Biochemist: The target is the bacterial addiction module toxin RelE: MSLKLFRTKIFLKEYQKLSMNDQHYAKYVAYVTALLTNQPLPPEALDHPLKGNFQNYKEFHISGDLLVIYTIEENYLKLIRIGTHAQLFE

The starting nanobody is: EVQLVESGGGLVQPGGSLRLSCAASGRTSDLLKMAWFRQAPGQEREFVAGIDLVVGRTLYADSVRGRFTNSRDNSKNTLYLQMNSLRAEDTAVYYCAAAEDYDNDELSEPEEYDYWGQGTLVTVSS

Computed backbone of the complex, before any changes:
């Protein structure tokens, strides 16, 4: 069973501003693929729920600073935000 | 398909406090940001306070910074506006607004909001 992909408008805009090197891009592809296919993320992705809400938002890390916020609902993997911690939380 | 209901408005003396509530119901899991706006008679609607529901970032209009505090009760899907040190110029109808998918993280632009409440009147009378 695999999920369908949905990306928010702000995710698309944030993604266009990124300049991932090949190693980060490979992790991005691998982690999104794992989520689409209901596979667990490796420990270094630091996959975890966002604190302070019940809306099932989670995040994983492509690098120590670069992260993706996502949710899974209605047979969709929804990619909500992408960026550095400072870009997203400040 | 989201409904927003404001409450807590009323008459208060200058220097007083009020707490506004905005209860969201319906398909609220798709909401990505919420805000308070206000409109005084004869004035354009102005931004008061906003919150990004994904990352928790808040923004306040300069005219209310330090006096008003936005907060959220996640268990009740309710946005609160604590208004302290109220002044006559805070007299307005206060509106709660919410938005789903957006192409920027701007909190202060009314055009970015899909859903609006009916408003609750706050009167600060000397």
């Amino acid at each position: 069973m695999s999920l369908k992909l949905f990306r928010t408008k702000i995710f698309l805009k944030e993604y266009q501003k990124l300049s991932m090197n090949d190693q980060h891009y490979a992790k991005y592809v691998a982690y999104v693929t794992a989520l689409l296919t209901n596979q667990p993320l490796p420990p270094e992705a630091l996959d975890h729920p966002l604190k302070g809400n019940f809306q099932n938002y989670k995040e994983f890390h492509i690098s120590g600073d670069l992260l993706v916020i996502y949710t899974i609902e209605e047979n969709y993997l929804k990619l909500i935000r992408i960026g550095t911690h400072a870009q997203l939380f400040e | 398909e989201v409904q927003l209901v404001e409450s807590g408005g009323g008459l208060v003396q200058p220097g007083g406090s009020l707490r506004l509530s905005c209860a969201a119901s319906g398909r609220t899991s798709d909401l990505l940001k919420m805000a308070w706006f206000r409109q005084a008679p004869g004035q354009e609607r102005e931004f008061v306070a906003g919150i990004d529901l994904v990352v928790g970032r808040t923004l306040y209009a300069d005219s209310v910074r330090g006096r008003f505090t936005n907060s959220r009760d996640n268990s009740k899907n309710t946005l609160y506006l604590q208004m302290n040190s109220l002044r006559a110029e805070d007299t307005a109808v206060y509106y709660c607004a919410a938005a789903e998918d957006y192409d920027n993280d701007e909190l202060s632009e009314p055009e970015e909001y899909d859903y609006w409440g009916q408003g609750t009147l706050v009167t600060v009378s000397s």

With each chain numbered sequentially, where do they meet?

Structural biologist: The nanobody's CDR2 covers a largely hydrophobic patch on RelE, including Ile69, Ile80, Leu88 and Phe89, beside Arg81. CDR3 runs along RelE's Thr8, Lys9 and Ile10. All structures and outcomes here are computed, not measured.

Biochemist: In the nanobody, Val55 rests on RelE's Leu88 and Phe89, while Tyr102 lies against its Ile10, their backbones hydrogen-bonded. Is binding preserved, improved or reduced with tryptophan in place of Val55 and phenylalanine in place of Tyr102?

Structural biologist: Sharply reduced, in the prediction, and no reliable complex emerges. Tryptophan may be too bulky, though this mutant cannot separate the two mutations.

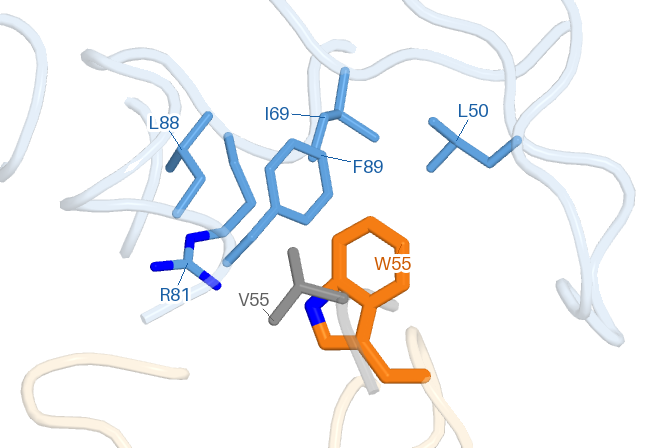
Tryptophan in place of Val55 near RelE's Leu88 and Phe89, with the old side chain gray, the new orange and target residues blue. Only one of the repeated predictions is pictured each time, with dashes for its possible hydrogen bonds; a bond that most other predictions lack is treated as absent in the text.

Biochemist: Asn104 only grazes RelE's Ile10 and Lys13. What happens with tyrosine there, plus glycine in place of Val55?

Structural biologist: Predicted binding gets much weaker, again without a dependable placement. Glycine removes a hydrophobic side chain and may loosen the loop, but tyrosine could also contribute.

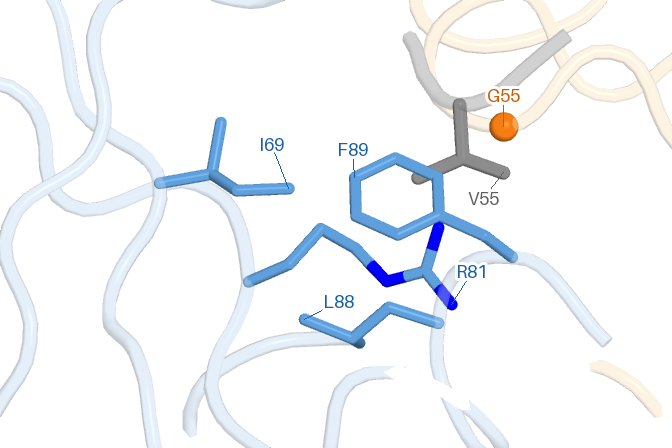
Glycine in place of Val55, near RelE's Leu88 and Phe89.

Biochemist: Predict the outcome of phenylalanine in place of Tyr102 alone, against RelE's Ile10.

Structural biologist: Complex formation is predicted to be favored, making this the template for further mutations. The Ile10 contacts persist, and the nanobody's Ser29 gains a backbone hydrogen bond to RelE's Gln55. Dropping the hydroxyl may suit a hydrophobic neighbor. This also implicates tryptophan in the first mutant.

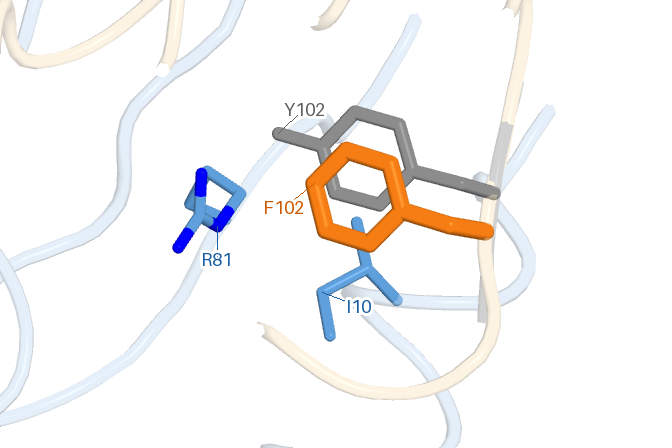
Phenylalanine in place of Tyr102, near RelE's Ile10 and Arg81.

Biochemist: Asp103 touches RelE's Lys9 and makes a backbone hydrogen bond to its Lys13. How does serine there, with leucine in place of Val55, compare with the template?

Structural biologist: Its predicted affinity falls short. Leucine keeps valine's partners, but serine loses Lys9, and Ser29's bond disappears. Removing an acid near lysines may hurt, as may leucine's size.

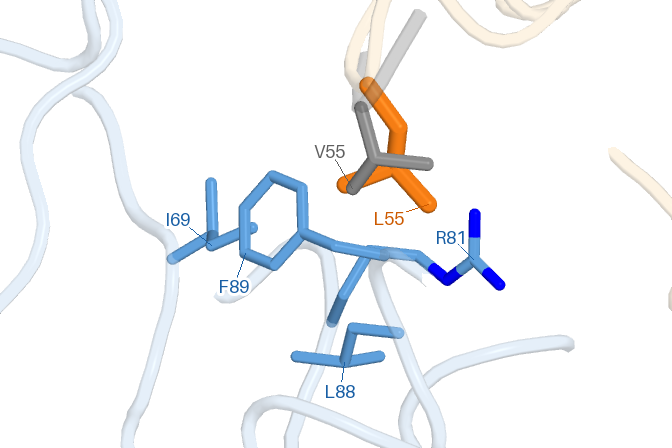
Leucine in place of Val55, near RelE's Leu88 and Phe89.

Biochemist: At those same positions, up, down or flat with threonine in place of Val55 and glutamate in place of Asp103?

Structural biologist: Flat, by prediction, so the template stays. Threonine, shaped like valine, keeps both partners and hydrogen-bonds to Leu88's backbone. Glutamate keeps Lys9 but loses the Lys13 bond. The nanobody's Asp105 gains a salt bridge to RelE's Arg81 while Ser29's bond goes, so the changes may cancel.

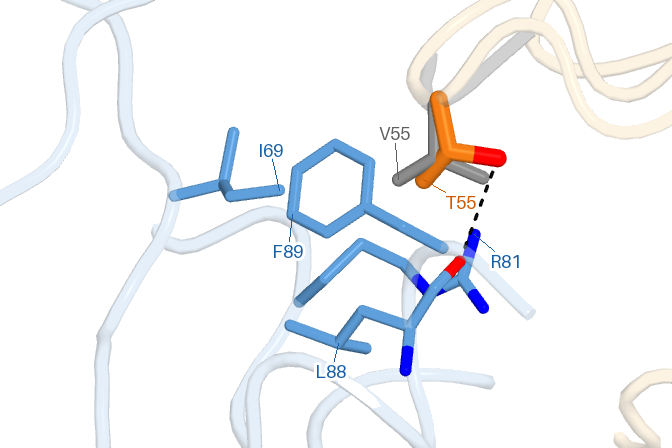
Threonine in place of Val55, near RelE's Leu88 and Phe89.

Biochemist: Glu106 has no lasting contact with RelE. Is binding preserved, improved or reduced with aspartate there and glutamate in place of Asp103?

Structural biologist: Preserved, as modeled, and the template is unchanged. Asp106 stays uninvolved, and the same trade recurs: Asp105's bridge for the Lys13 and Ser29 bonds. Either acid seems acceptable at 103.

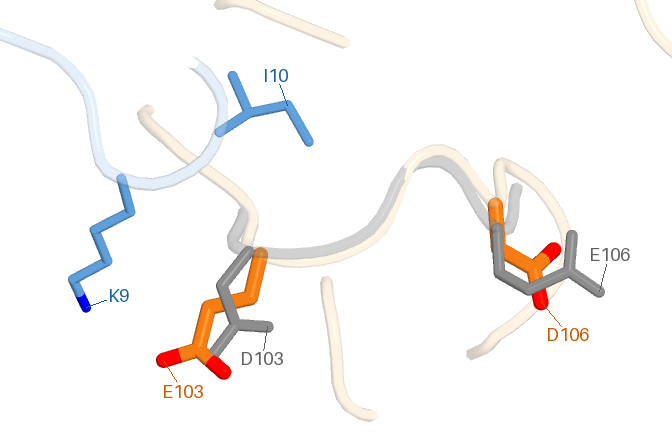
Glutamate in place of Asp103 and aspartate in place of Glu106, with RelE's Lys9 and Ile10.

Biochemist: What happens if we repeat that pair and add glutamine in place of Asp114, which also lacks a steady contact?

Structural biologist: Predicted binding improves, and all three enter the template. The nanobody's Leu32 now meets RelE's Ile80, and Asp105 bridges to Arg81. Since the pair alone was neutral, Gln114 makes the difference here. It has no steady partner, so it may act through loop shape or charge.

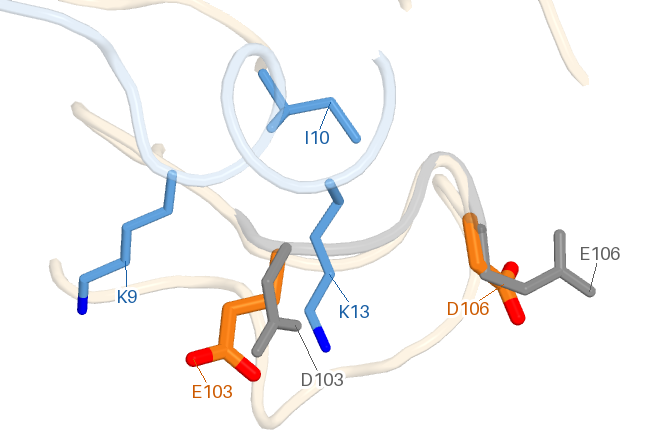
Glutamate in place of Asp103 and aspartate in place of Glu106, with RelE's Lys9, Ile10 and Lys13.

Biochemist: Predict the outcome of arginine in place of Glu103, which lies against RelE's Lys9.

Structural biologist: Complex formation is predicted to be disfavored. Arginine still touches Lys9, but its positive charge is probably unwelcome near that lysine and Lys13.

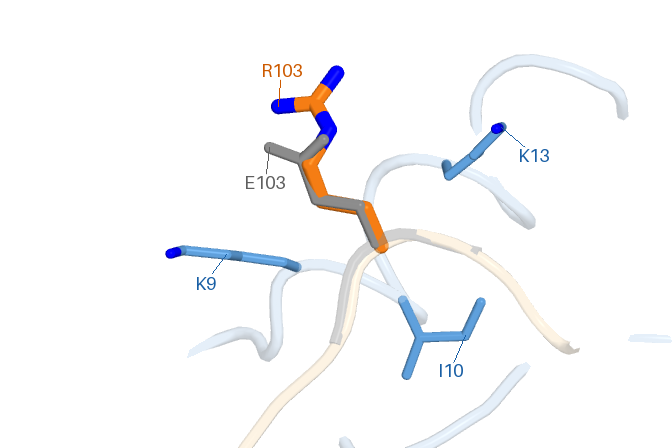
Arginine in place of Glu103, near RelE's Lys9 and Lys13.

Biochemist: Asp101 contacts RelE's Thr8 and Lys9, hydrogen-bonding to the latter's backbone. How does lysine there, with leucine in place of Phe102 beside Ile10, compare with the template?

Structural biologist: It falls far short in predicted affinity, with no trustworthy complex. Lysine could break that bond and repel Lys9, while leucine sacrifices the ring. Either might be responsible.

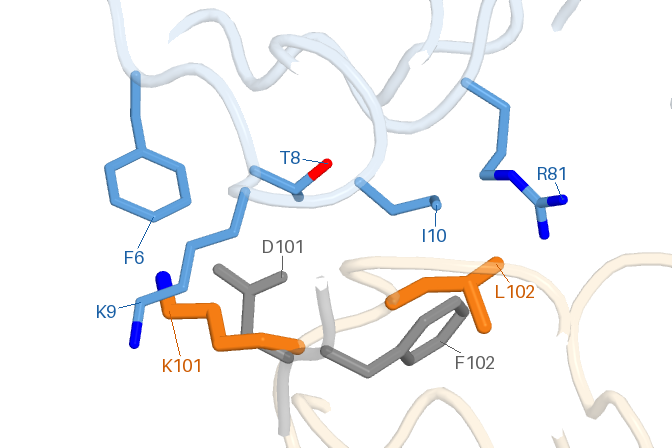
Lysine in place of Asp101 and leucine in place of Phe102, overlaid on the template's pose near RelE's Thr8, Lys9 and Ile10.

Biochemist: Val54 nestles against RelE's Tyr57, Ile69 and Ile80. Up, down or flat with histidine there and methionine in place of Phe102?

Structural biologist: Far down, by prediction. Methionine keeps the Ile10 contacts. Histidine leaves Ile69 and hydrogen-bonds to RelE's Arg81, which loses its salt bridge with the nanobody's Asp52. Despite new contacts elsewhere, a larger, polar ring probably unsettles this patch, though methionine may share the cost.

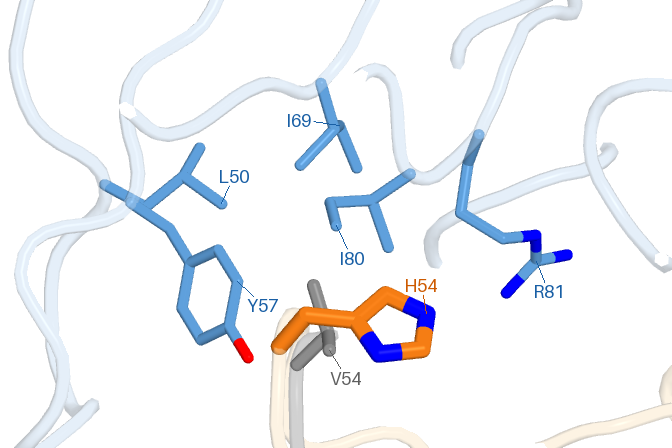
Histidine in place of Val54, near RelE's Tyr57, Ile69, Ile80 and Arg81.

Biochemist: Leu31 skims RelE's Gln55 and Tyr57, Leu32 rests on its Ile80, and Asp101 holds its Thr8 and Lys9. Is binding preserved, improved or reduced with proline, phenylalanine and threonine in their respective places?

Structural biologist: Greatly reduced, as modeled. None keeps a steady contact, and salt bridges from the nanobody's Asp30 and Asp105 to RelE's Lys78 and Arg81 vanish. Both loops may shift, but no single mutation can be blamed.

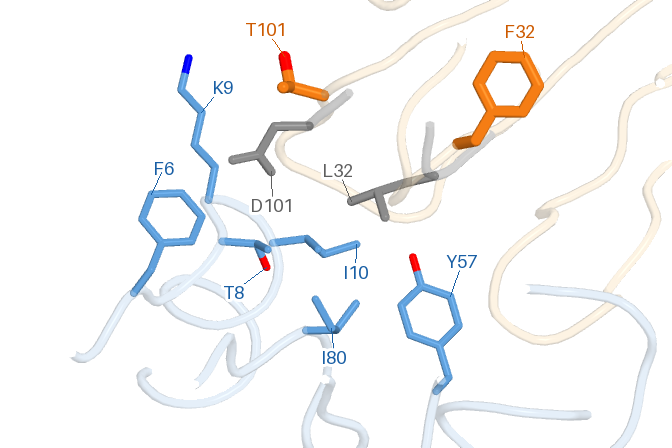
Phenylalanine in place of Leu32 and threonine in place of Asp101, near RelE's Thr8, Lys9 and Ile80.

Biochemist: What happens with just leucine in place of Val54, among RelE's Tyr57, Ile69 and Ile80?

Structural biologist: Predicted binding gets much weaker. Leucine reaches RelE's Leu50 and Phe54 but loses Ile69, and Asp30's bridge breaks. Like histidine, it seems too large to sit as valine does, so hydrophobicity alone is insufficient.

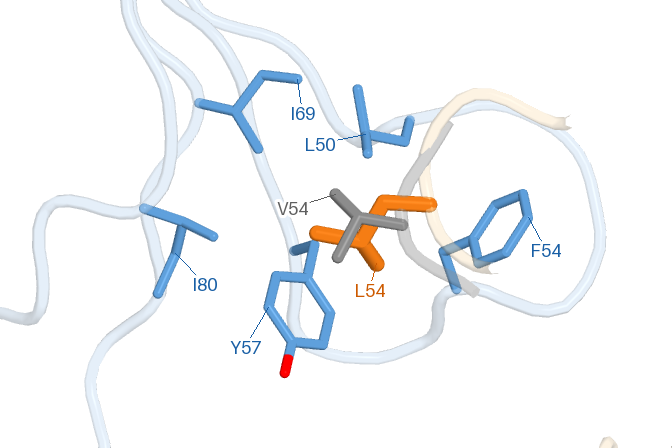
Leucine in place of Val54, among RelE's Leu50, Phe54, Tyr57, Ile69 and Ile80.

Biochemist: Ser29 brushes RelE's Gln55, Tyr57 and Glu73, and Lys33 has no steady partner. Predict the outcome of asparagine in place of Ser29 and isoleucine in place of Lys33.

Structural biologist: Complex formation is predicted to be favored, and both join the template. Asn29 lightly touches RelE's Phe54, Gln55 and Tyr57, while Ile33 remains unengaged. Leu32 gains RelE's Thr8, and Asp105's bridge goes. These contacts do not clearly explain the gain or credit either mutation.

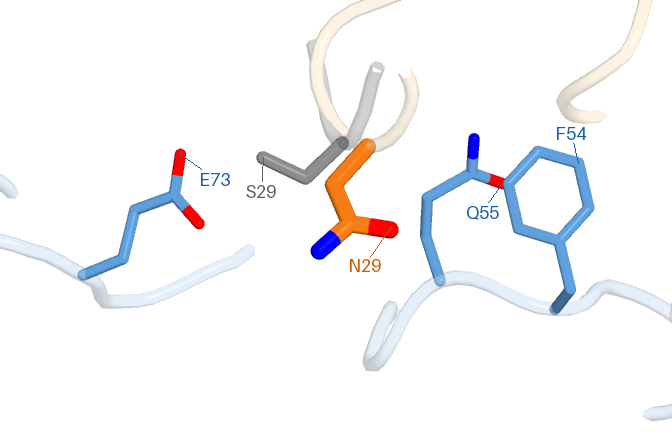
Asparagine in place of Ser29, near RelE's Phe54, Gln55 and Glu73.

Biochemist: Glu103 now touches RelE's Lys9 and Lys13. How does restoring serine in place of Asn29, tyrosine in place of Phe102 and aspartate in place of Glu103 compare with the template?

Structural biologist: Its predicted affinity falls short. Tyrosine hydrogen-bonds to RelE's Arg81 and aspartate regains its Lys13 bond, but Val54 loses Ile69 and Val55 loses Leu88. The added bonds apparently cannot offset poorer packing, whichever reversal causes it.

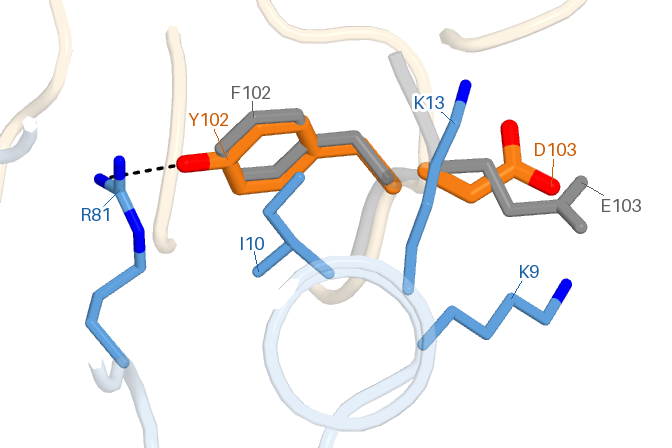
Tyrosine in place of Phe102 and aspartate in place of Glu103, near RelE's Lys9, Ile10, Lys13 and Arg81.

Biochemist: Asp52 forms a salt bridge with RelE's Arg81. Up, down or flat with asparagine there and aspartate in place of Glu103?

Structural biologist: Far down, by prediction. Asparagine scarcely reaches Arg81, and Leu32 and Val55 each lose a contact, though Asp105's bridge returns. Swapping acids at 103 looked neutral earlier, so the lost charge at 52 is the likelier cause.

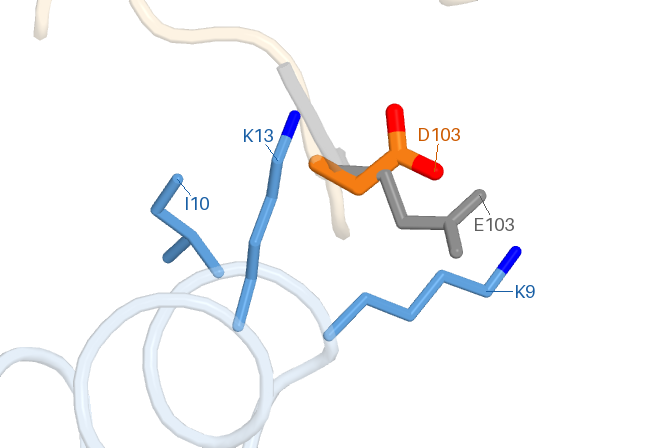
Aspartate in place of Glu103, near RelE's Lys9 and Lys13.

Biochemist: Is binding preserved, improved or reduced with isoleucine in place of Phe102, against RelE's Ile10?

Structural biologist: Reduced, as modeled. The Ile10 contacts survive and Asp101 and Asp105 gain salt bridges, but Leu32 and Asp101 both lose RelE's Thr8. A flat ring may seat the loop better than a branched chain.

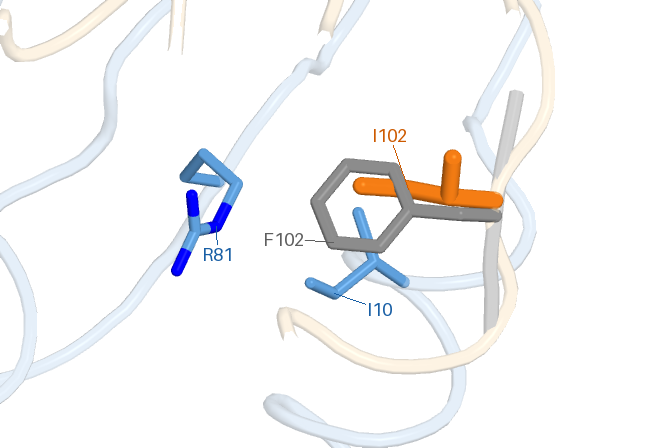
Isoleucine in place of Phe102, near RelE's Ile10 and Arg81.

Biochemist: Which design comes out best?

Structural biologist: The template carrying Asn29, Ile33, Phe102, Glu103, Asp106 and Gln114. It is predicted to bind far better than the start, with a confidently modeled interface: EVQLVESGGGLVQPGGSLRLSCAASGRTNDLLIMAWFRQAPGQEREFVAGIDLVVGRTLYADSVRGRFTNSRDNSKNTLYLQMNSLRAEDTAVYYCAAAEDFENDDLSEPEEYQYWGQGTLVTVSS

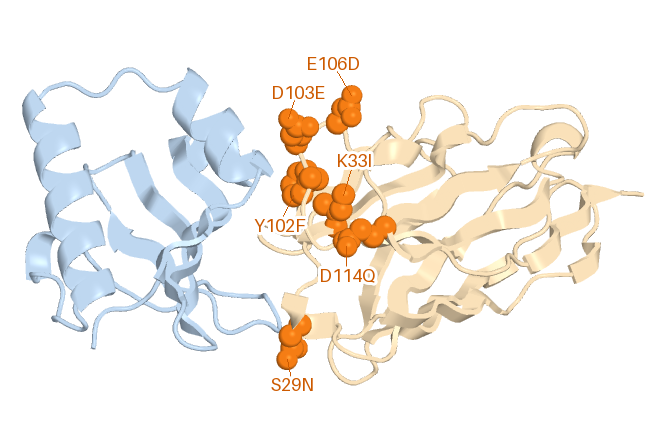
The final complex, with RelE pale blue, the nanobody pale orange and side chains differing from the start as orange spheres.

Biochemist: So what does RelE want from a binder?

Structural biologist: The predictions favor compact, branched side chains in CDR2: valine at 54 against RelE's Tyr57, Ile69 and Ile80, and valine or threonine at 55 against its Leu88 and Phe89. They favor aspartate at 52 for RelE's Arg81 and leucine at 32 for its Thr8 and Ile80. In CDR3, they favor aspartate at 101, phenylalanine at 102 and either acid at 103, along RelE's Thr8 to Lys13. Glutamine at 114 and the Asn29 and Ile33 pair seem to help indirectly. They argue against extra bulk at 54 or 55, neutralizing 52, losing the ring at 102, and positive charge facing RelE's lysines.